# A nanobody against a cyanobacterial restriction endonuclease domain protein

The surface this nanobody covers combines hydrophobic strand residues, one face of a helix and a charged loop. It belongs to a restriction endonuclease domain-containing protein from unclassified Cyanobacteriota, and the sequence here may be just one domain.

Target sequence: MIPENLLNQAARWGFRYEVDKCGMTSIYSNNPDDRWKLELVSDRWILKINEIPQINFVSTEALQFLERQWLQNKTNNSGETDTE

Starting nanobody: QVQLVETGGGLVQPGGSLRLSCTASGFKVRDYTTTWYRQAPGKQRELVAVIIFFADKTNYTDSVRGRFTISRDNTKNMVYLQMNSLKPEDTAVYYCNVDFKNSWGQGTQVTVSS

Co-folded model of the target and the binder:
Amino acid sequence: MIPENLLNQAARWGFRYEVDKCGMTSIYSNNPDDRWKLELVSDRWILKINEIPQINFVSTEALQFLERQWLQNKTNNSGETDTE
Amino acid sequence: QVQLVETGGGLVQPGGSLRLSCTASGFKVRDYTTTWYRQAPGKQRELVAVIIFFADKTNYTDSVRGRFTISRDNTKNMVYLQMNSLKPEDTAVYYCNVDFKNSWGQGTQVTVSS
Repeated sequence: MIPENLLNQAARWGFRYEVDKCGMTSIYSNNPDDRWKLELVSDRWILKINEIPQINFVSTEALQFLERQWLQNKTNNSGETDTE
Repeated sequence: QVQLVETGGGLVQPGGSLRLSCTASGFKVRDYTTTWYRQAPGKQRELVAVIIFFADKTNYTDSVRGRFTISRDNTKNMVYLQMNSLKPEDTAVYYCNVDFKNSWGQGTQVTVSS
């Protein structure tokens, strides 16, 4: 239930996620320049940087991380439509 | 305009200390995860330390754990890497980076040599 809501919110923010056949869940950045991913292990989201585990998040922290990444991507992307 | 500038490098003897600074402009460091990386000549760039902005969670690569401390000063909009007990193996160009981007500044050279 928390994982389902988190995945739904991540998808709404545009993050890709995969659930493998063993039920292991990973969330990836949709920005190809980013080098992070979150991997769900038991009840913790492991932040990996360049595939090396760095930080463990509880679900609320994982949501904060994702929200911040989404806000940054939104700011970076929305400025160019053009006006110029 | 978003920019990061690394400073504080230099020549130091083994066992010495340096404090590197990462000065941000165009954004607030309190809103971003900051990492320090280093690259020695002929080697791949490696992660040294990370600080997660919202929880003050940190991590370090094993070779520097206990000797280096990453920290953040939100008032000055800076992130620091305090490097103690320096060894010749720490010789490298050090870079700060935000939000895991694959975009790098010029870095600051640290040389540990007698």

All structures and binding effects here come from computation, not experiment. Residues are numbered sequentially along each chain, without an antibody numbering scheme.

At the start, CDR1 meets Arg68 and Gln72 on the target helix, while CDR2 spans that helix and the strand from target Gln54 to Phe57. CDR3 reaches the hydrophobic patch of target Trp36, Ile49 and Phe65, along with target Asp34 in the loop.

## The helix face and its edges

The first candidate combines Asp31 to Trp with Phe54 to Tyr and scores below the starting design. Binder Asp31 ordinarily forms a salt bridge with target Arg68, and Phe54 lies against target Phe57, Glu61, Gln64 and Phe65. The variant cannot be placed reliably, so its contacts offer no explanation.

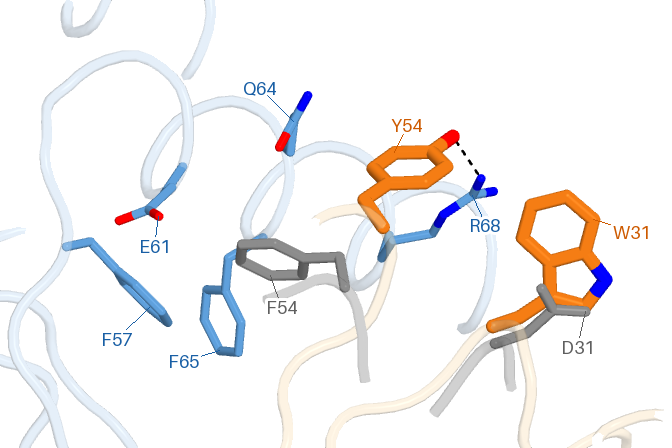
Phe54 to Tyr and Asp31 to Trp, with old side chains gray, new ones orange and target residues, including Phe65 and Arg68, blue. Dashes in these pictures mark polar contacts in a single prediction; the text follows the consensus of the predictions, so the two can differ.

With Thr58 to Ala, Asp99 to Asn and Asn102 to Gly, predicted binding is weaker. In the starting design, Asp99 hydrogen-bonds to target Gln72, while the other two only graze the target. No dependable pose emerges, and none of the edits can be singled out.

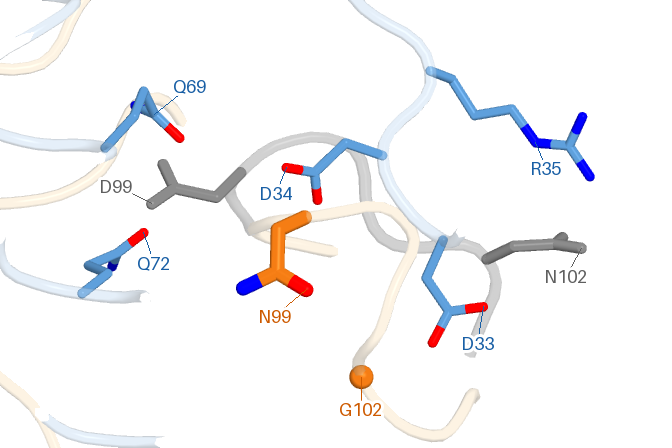
Asp99 to Asn and Asn102 to Gly, overlaid on the earlier pose near target Asp33, Arg35 and Gln72.

Asp31 to Trp alone also scores below the start. A neutral indole cannot keep the salt bridge to target Arg68, a plausible cost, though the pose is too uncertain to confirm it.

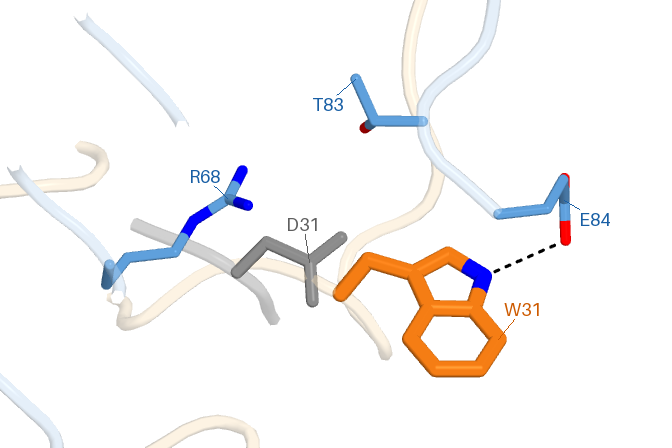
Asp31 to Trp near target Arg68, Thr83 and Glu84.

Phe53 to Tyr, in CDR2, weakens predicted binding. The original ring rests against target Arg68. Tyrosine adds only a hydroxyl, and without a trustworthy pose the reason for the penalty is unclear.

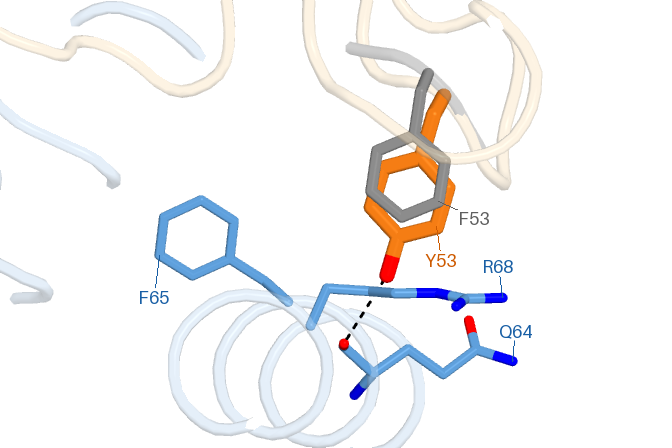
Phe53 to Tyr beside target Gln64, Phe65 and Arg68.

Tyr32 to Gln scores below the start, which remains the working design. This CDR1 tyrosine both leans on target Gln72 and hydrogen-bonds to it. Glutamine can still hydrogen-bond but offers less packing surface, which may matter, although its placement is unresolved.

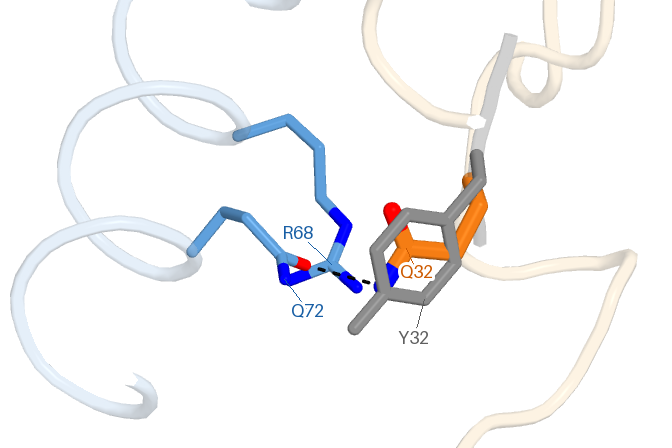
Tyr32 to Gln with target Arg68 and Gln72.

## The hydrophobic patch and the acidic tail

The next candidate combines Asp31 to Trp, Ala55 to Leu and Phe100 to Met. Predicted binding is stronger, and all three enter the working design. Binder Trp31 replaces the salt bridge with packing against target Arg68, and its backbone now hydrogen-bonds to target Gln72. Where Ala55 only brushes target Glu61, the larger Leu55 nestles against target Phe57, Glu61 and Gln64.

Binder Met100 keeps the phenylalanine's contacts with target Trp36, Ile49 and Phe65, adds target Leu47, and forms a backbone-to-backbone hydrogen bond with target Arg35. A flexible chain may fit this patch better than a rigid ring. Elsewhere, binder Thr35 and Tyr37 gain hydrogen bonds to target Gln54, while binder Phe53 leaves target Arg68. No single edit earns the credit, but since Trp31 loses alone, the accompanying edits evidently matter.

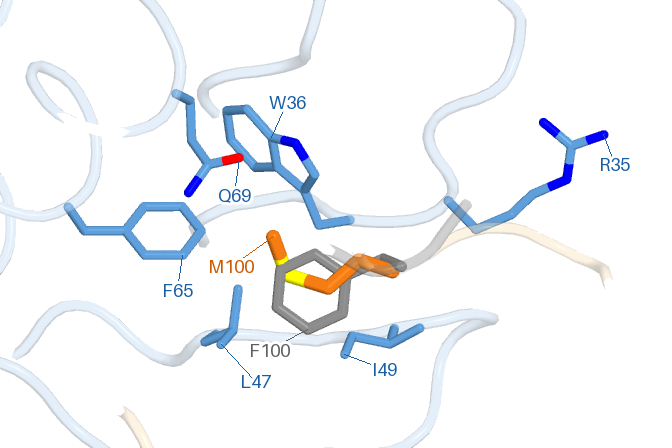
Phe100 to Met among target Arg35, Trp36, Leu47, Ile49 and Phe65.

On this background, Asp99 to Asn makes predicted binding much weaker. This CDR3 aspartate merely skims target Asp34, and the variant has no settled pose, so direct contacts do not explain such a large drop.

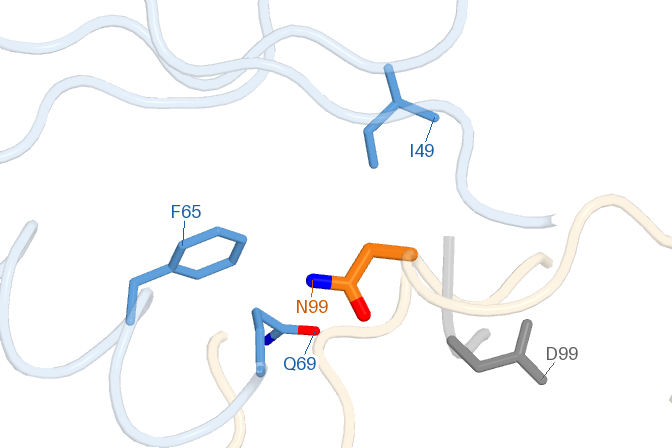
Asp99 to Asn, superimposed on the earlier pose with target Ile49, Phe65 and Gln69.

Tyr32 to Arg scores above the working design and is kept. Arginine preserves the packing against target Gln72 and adds a salt bridge to Asp82 in the target's acidic tail, so length and positive charge are the likely advantages. Neighbouring binder Trp31 also gains contact with target Glu84.

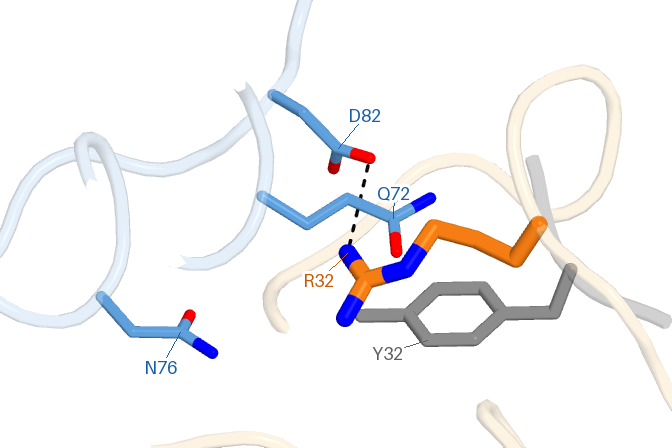
Tyr32 to Arg with target Gln72, Asn76 and Asp82.

Pairing Arg32 to Lys with Met100 to Gly gives weaker predicted binding. Lysine hydrogen-bonds to target Gln72 but lacks the bridge to Asp82. Glycine, having no side chain, gives up the hydrophobic packing, and the backbone bond to target Arg35 goes too. Either edit could be responsible.

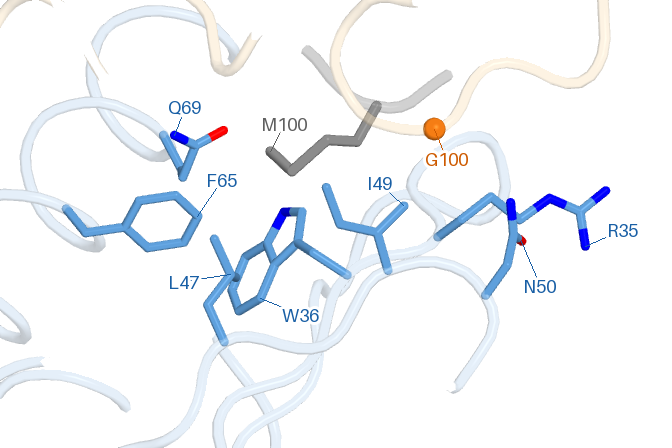
Met100 to Gly beside target Arg35, Trp36, Leu47, Ile49 and Phe65.

Asp99 to Lys scores far below the working design. The aspartate makes only glancing contact with target Asp34, Trp36 and Gln72. Reversing its charge and lengthening the chain might disturb CDR3, but there is no reliable pose to check.

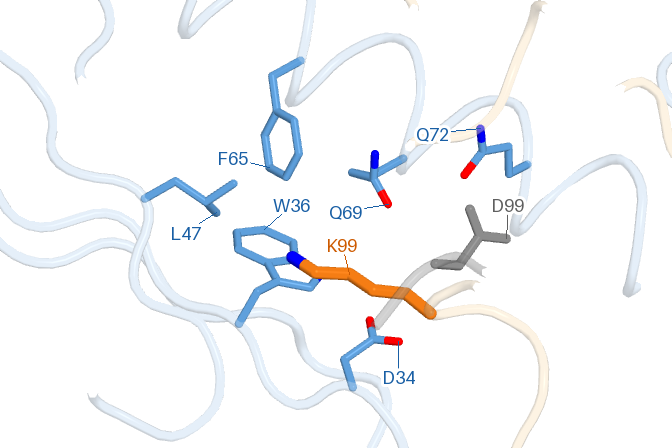
Asp99 to Lys, laid onto the earlier pose near target Asp34, Trp36 and Gln72.

## From the helix to the charged loop

Phe54 to Tyr, now alone, strengthens predicted binding and is carried forward. Both rings sit against target Phe65 and Arg68, so the contacts do not reveal why. The hydroxyl may suit the partly polar helix surface.

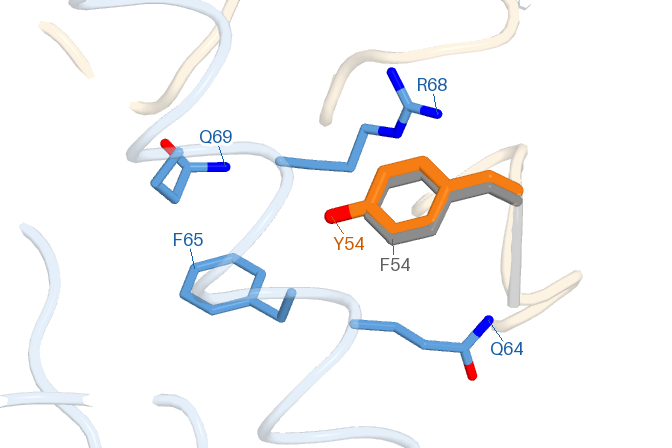
Phe54 to Tyr against target Gln64, Phe65, Arg68 and Gln69.

A candidate carrying Tyr54 to Phe, Asp99 to Asn and Asn102 to Gly scores far below the working design. Before these edits, binder Asp99 hydrogen-bonds to target Gln72, and Asn102 pairs backbones with target Asp33 while resting on Arg35. The variant undoes the tyrosine gain and may loosen CDR3, though it cannot be positioned with confidence.

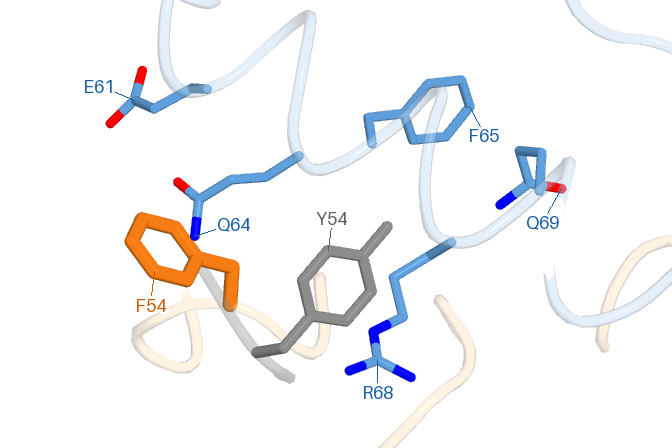
Tyr54 to Phe, overlaid on the earlier pose beside target Phe65 and Arg68.

With Trp31 to Asp, Asp99 to Asn and Met100 to Phe, predicted binding is again much weaker. These remove the indole lying against target Arg68 and Glu84, the carboxylate near target Gln72, and the methionine in the hydrophobic patch. The new pose is uncertain, and the costs cannot be separated.

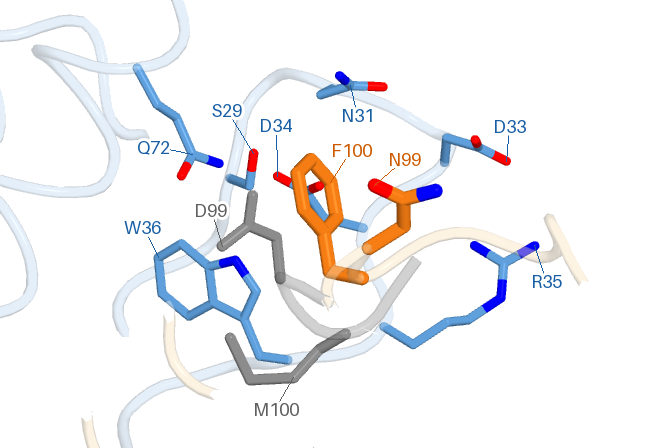
Met100 to Phe and Asp99 to Asn, placed on the earlier pose near target Arg35, Trp36 and Gln72.

Asp99 to Asn by itself scores far below the working design, so it could account for much of the previous two losses. An amide could in principle keep the hydrogen bond to target Gln72. With no convincing pose, this suggests only that the carboxylate matters in this particular background.

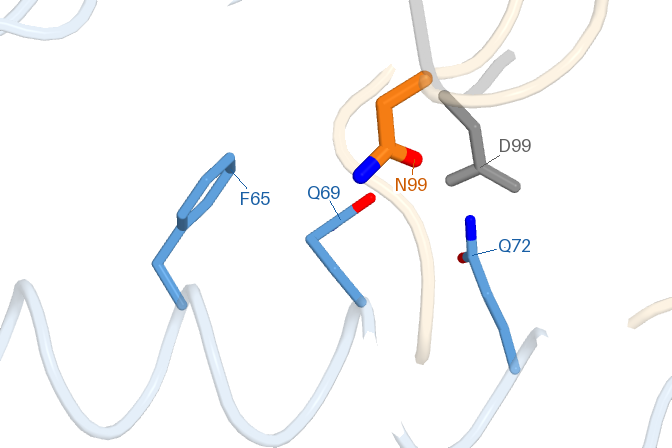
Asp99 to Asn, laid onto the earlier pose with target Phe65, Gln69 and Gln72.

Thr34 to Met leaves predicted binding about the same and is not adopted. Neither side chain at this CDR1 position makes lasting contact with the target, which fits the result.

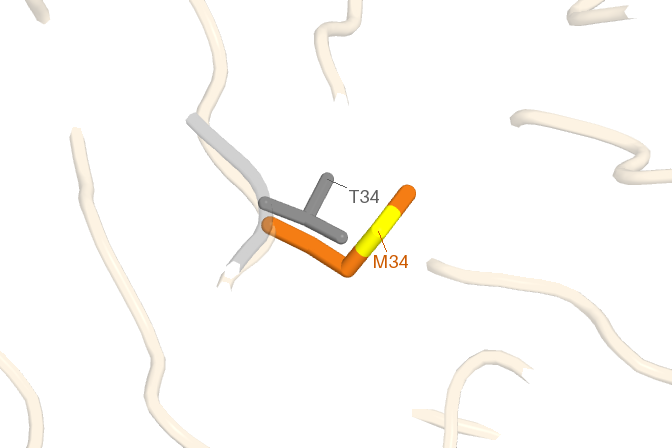
Thr34 to Met, with no target residue close enough to draw.

Lys101 to Tyr makes predicted binding far weaker. The CDR3 lysine lies against target Asp34 and forms a salt bridge with it. A neutral ring cannot supply that charge pairing, a likely cost, although the variant's placement is unknown.

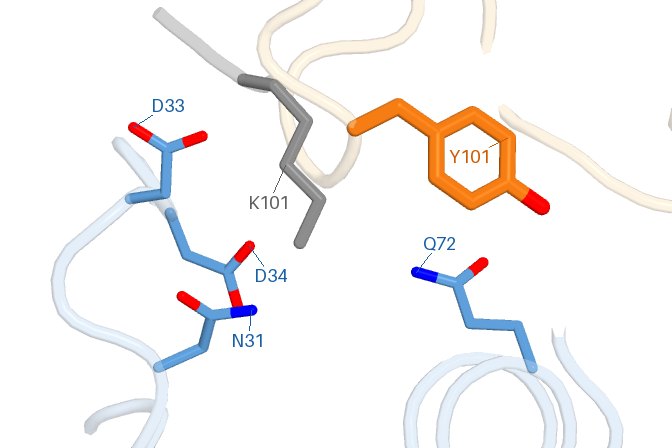
Lys101 to Tyr, superimposed on the earlier pose near target Asn31, Asp33 and Asp34.

Together, Thr35 to Ala, Tyr54 to Phe and Lys101 to Arg score far below the working design. Yet arginine keeps the bridge to target Asp34, and phenylalanine still meets target Phe65 and Arg68. Binder position 35 loses a faint touch on target Ile49, and Trp31 loses target Glu84. These modest differences hardly explain the size of the drop.

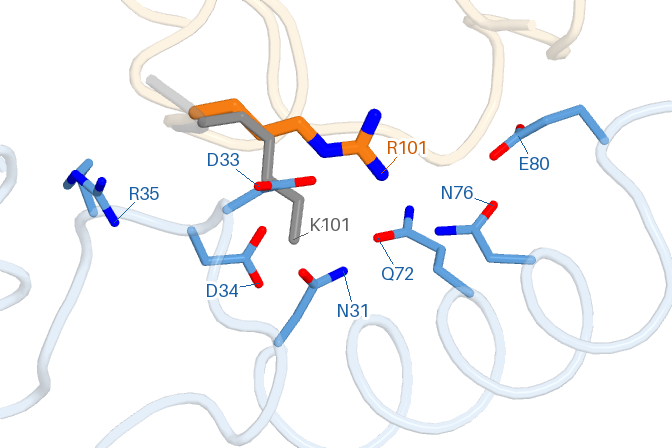
Lys101 to Arg with target Asp33, Asp34 and Arg35.

## Around target Phe65 and Gln72

Combining Thr33 to Val with Phe53 to Val gives stronger predicted binding, and both join the working design. Binder Thr33 only brushes target Phe65 and Gln69, whereas valine, with a methyl replacing the hydroxyl, packs against the Phe65 ring. Binder position 53 has no persistent target contact before or after, while its neighbour Tyr54 gains target Gln64. Better nonpolar packing is a reasonable inference, but neither edit is tested alone.

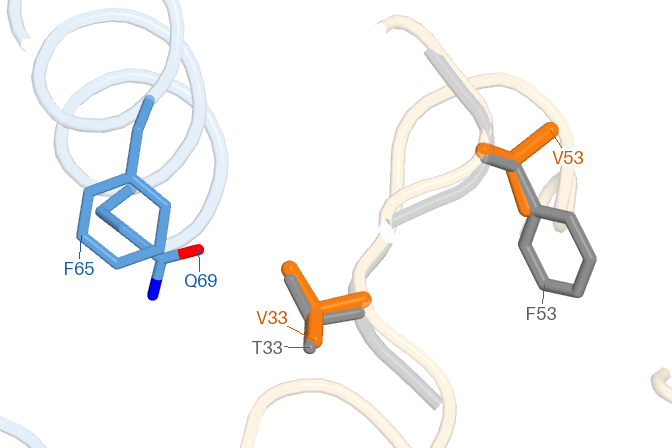
Thr33 to Val and Phe53 to Val with target Phe65 and Gln69.

Thr34 to Met with Asp99 to Asn scores about level with the working design, which stays unchanged. Binder Asn99 hydrogen-bonds to target Gln72 where aspartate simply rests against it, and Leu55 loses target Gln64. Asparagine's earlier penalty therefore seems to depend on context: the new valines, Met34 or both may accommodate it.

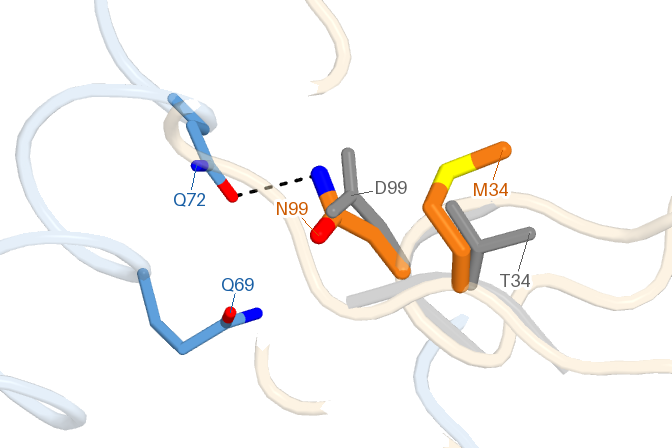
Asp99 to Asn and Thr34 to Met with target Gln69 and Gln72.

## What this surface wants from a binder

The best design carries Trp31, Arg32, Val33, Val53, Tyr54, Leu55 and Met100. It scores far above the start, with a confidently modelled interface.

Final sequence: QVQLVETGGGLVQPGGSLRLSCTASGFKVRWRVTTWYRQAPGKQRELVAVIIVYLDKTNYTDSVRGRFTISRDNTKNMVYLQMNSLKPEDTAVYYCNVDMKNSWGQGTQVTVSS

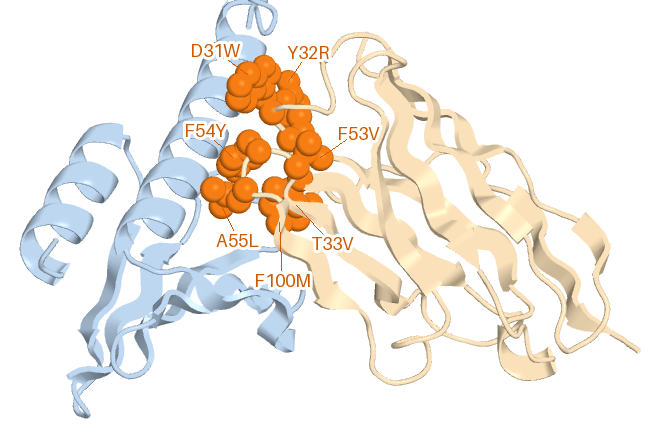
The final complex, with the target pale blue, the binder pale orange and side chains that differ from the start as orange spheres.

The predictions favor a nonpolar centre. Flexible binder Met100 covers target Trp36, Leu47, Ile49 and Phe65, while Val33, Tyr54 and Leu55 supply aliphatic and aromatic packing along the helix. Binder Trp31 lies on target Arg68, but is favored only in combination. Along the target strands, the unedited binder residues Leu47, Val50 and Ile52 add packing, Lys57 and Asn59 hydrogen-bond to the backbone, and Lys57 also bridges to target Glu61.

At the rim, the predictions favor long, positive side chains: binder Arg32 for target Asp82, and binder Lys101 for target Asp34. They disfavor tyrosine at binder position 101, lysine at 99, and glycine at 100 paired with lysine at 32. Aspartate is the safer choice at 99 despite its modest contacts, since asparagine matches it only alongside Val33, Met34 and Val53.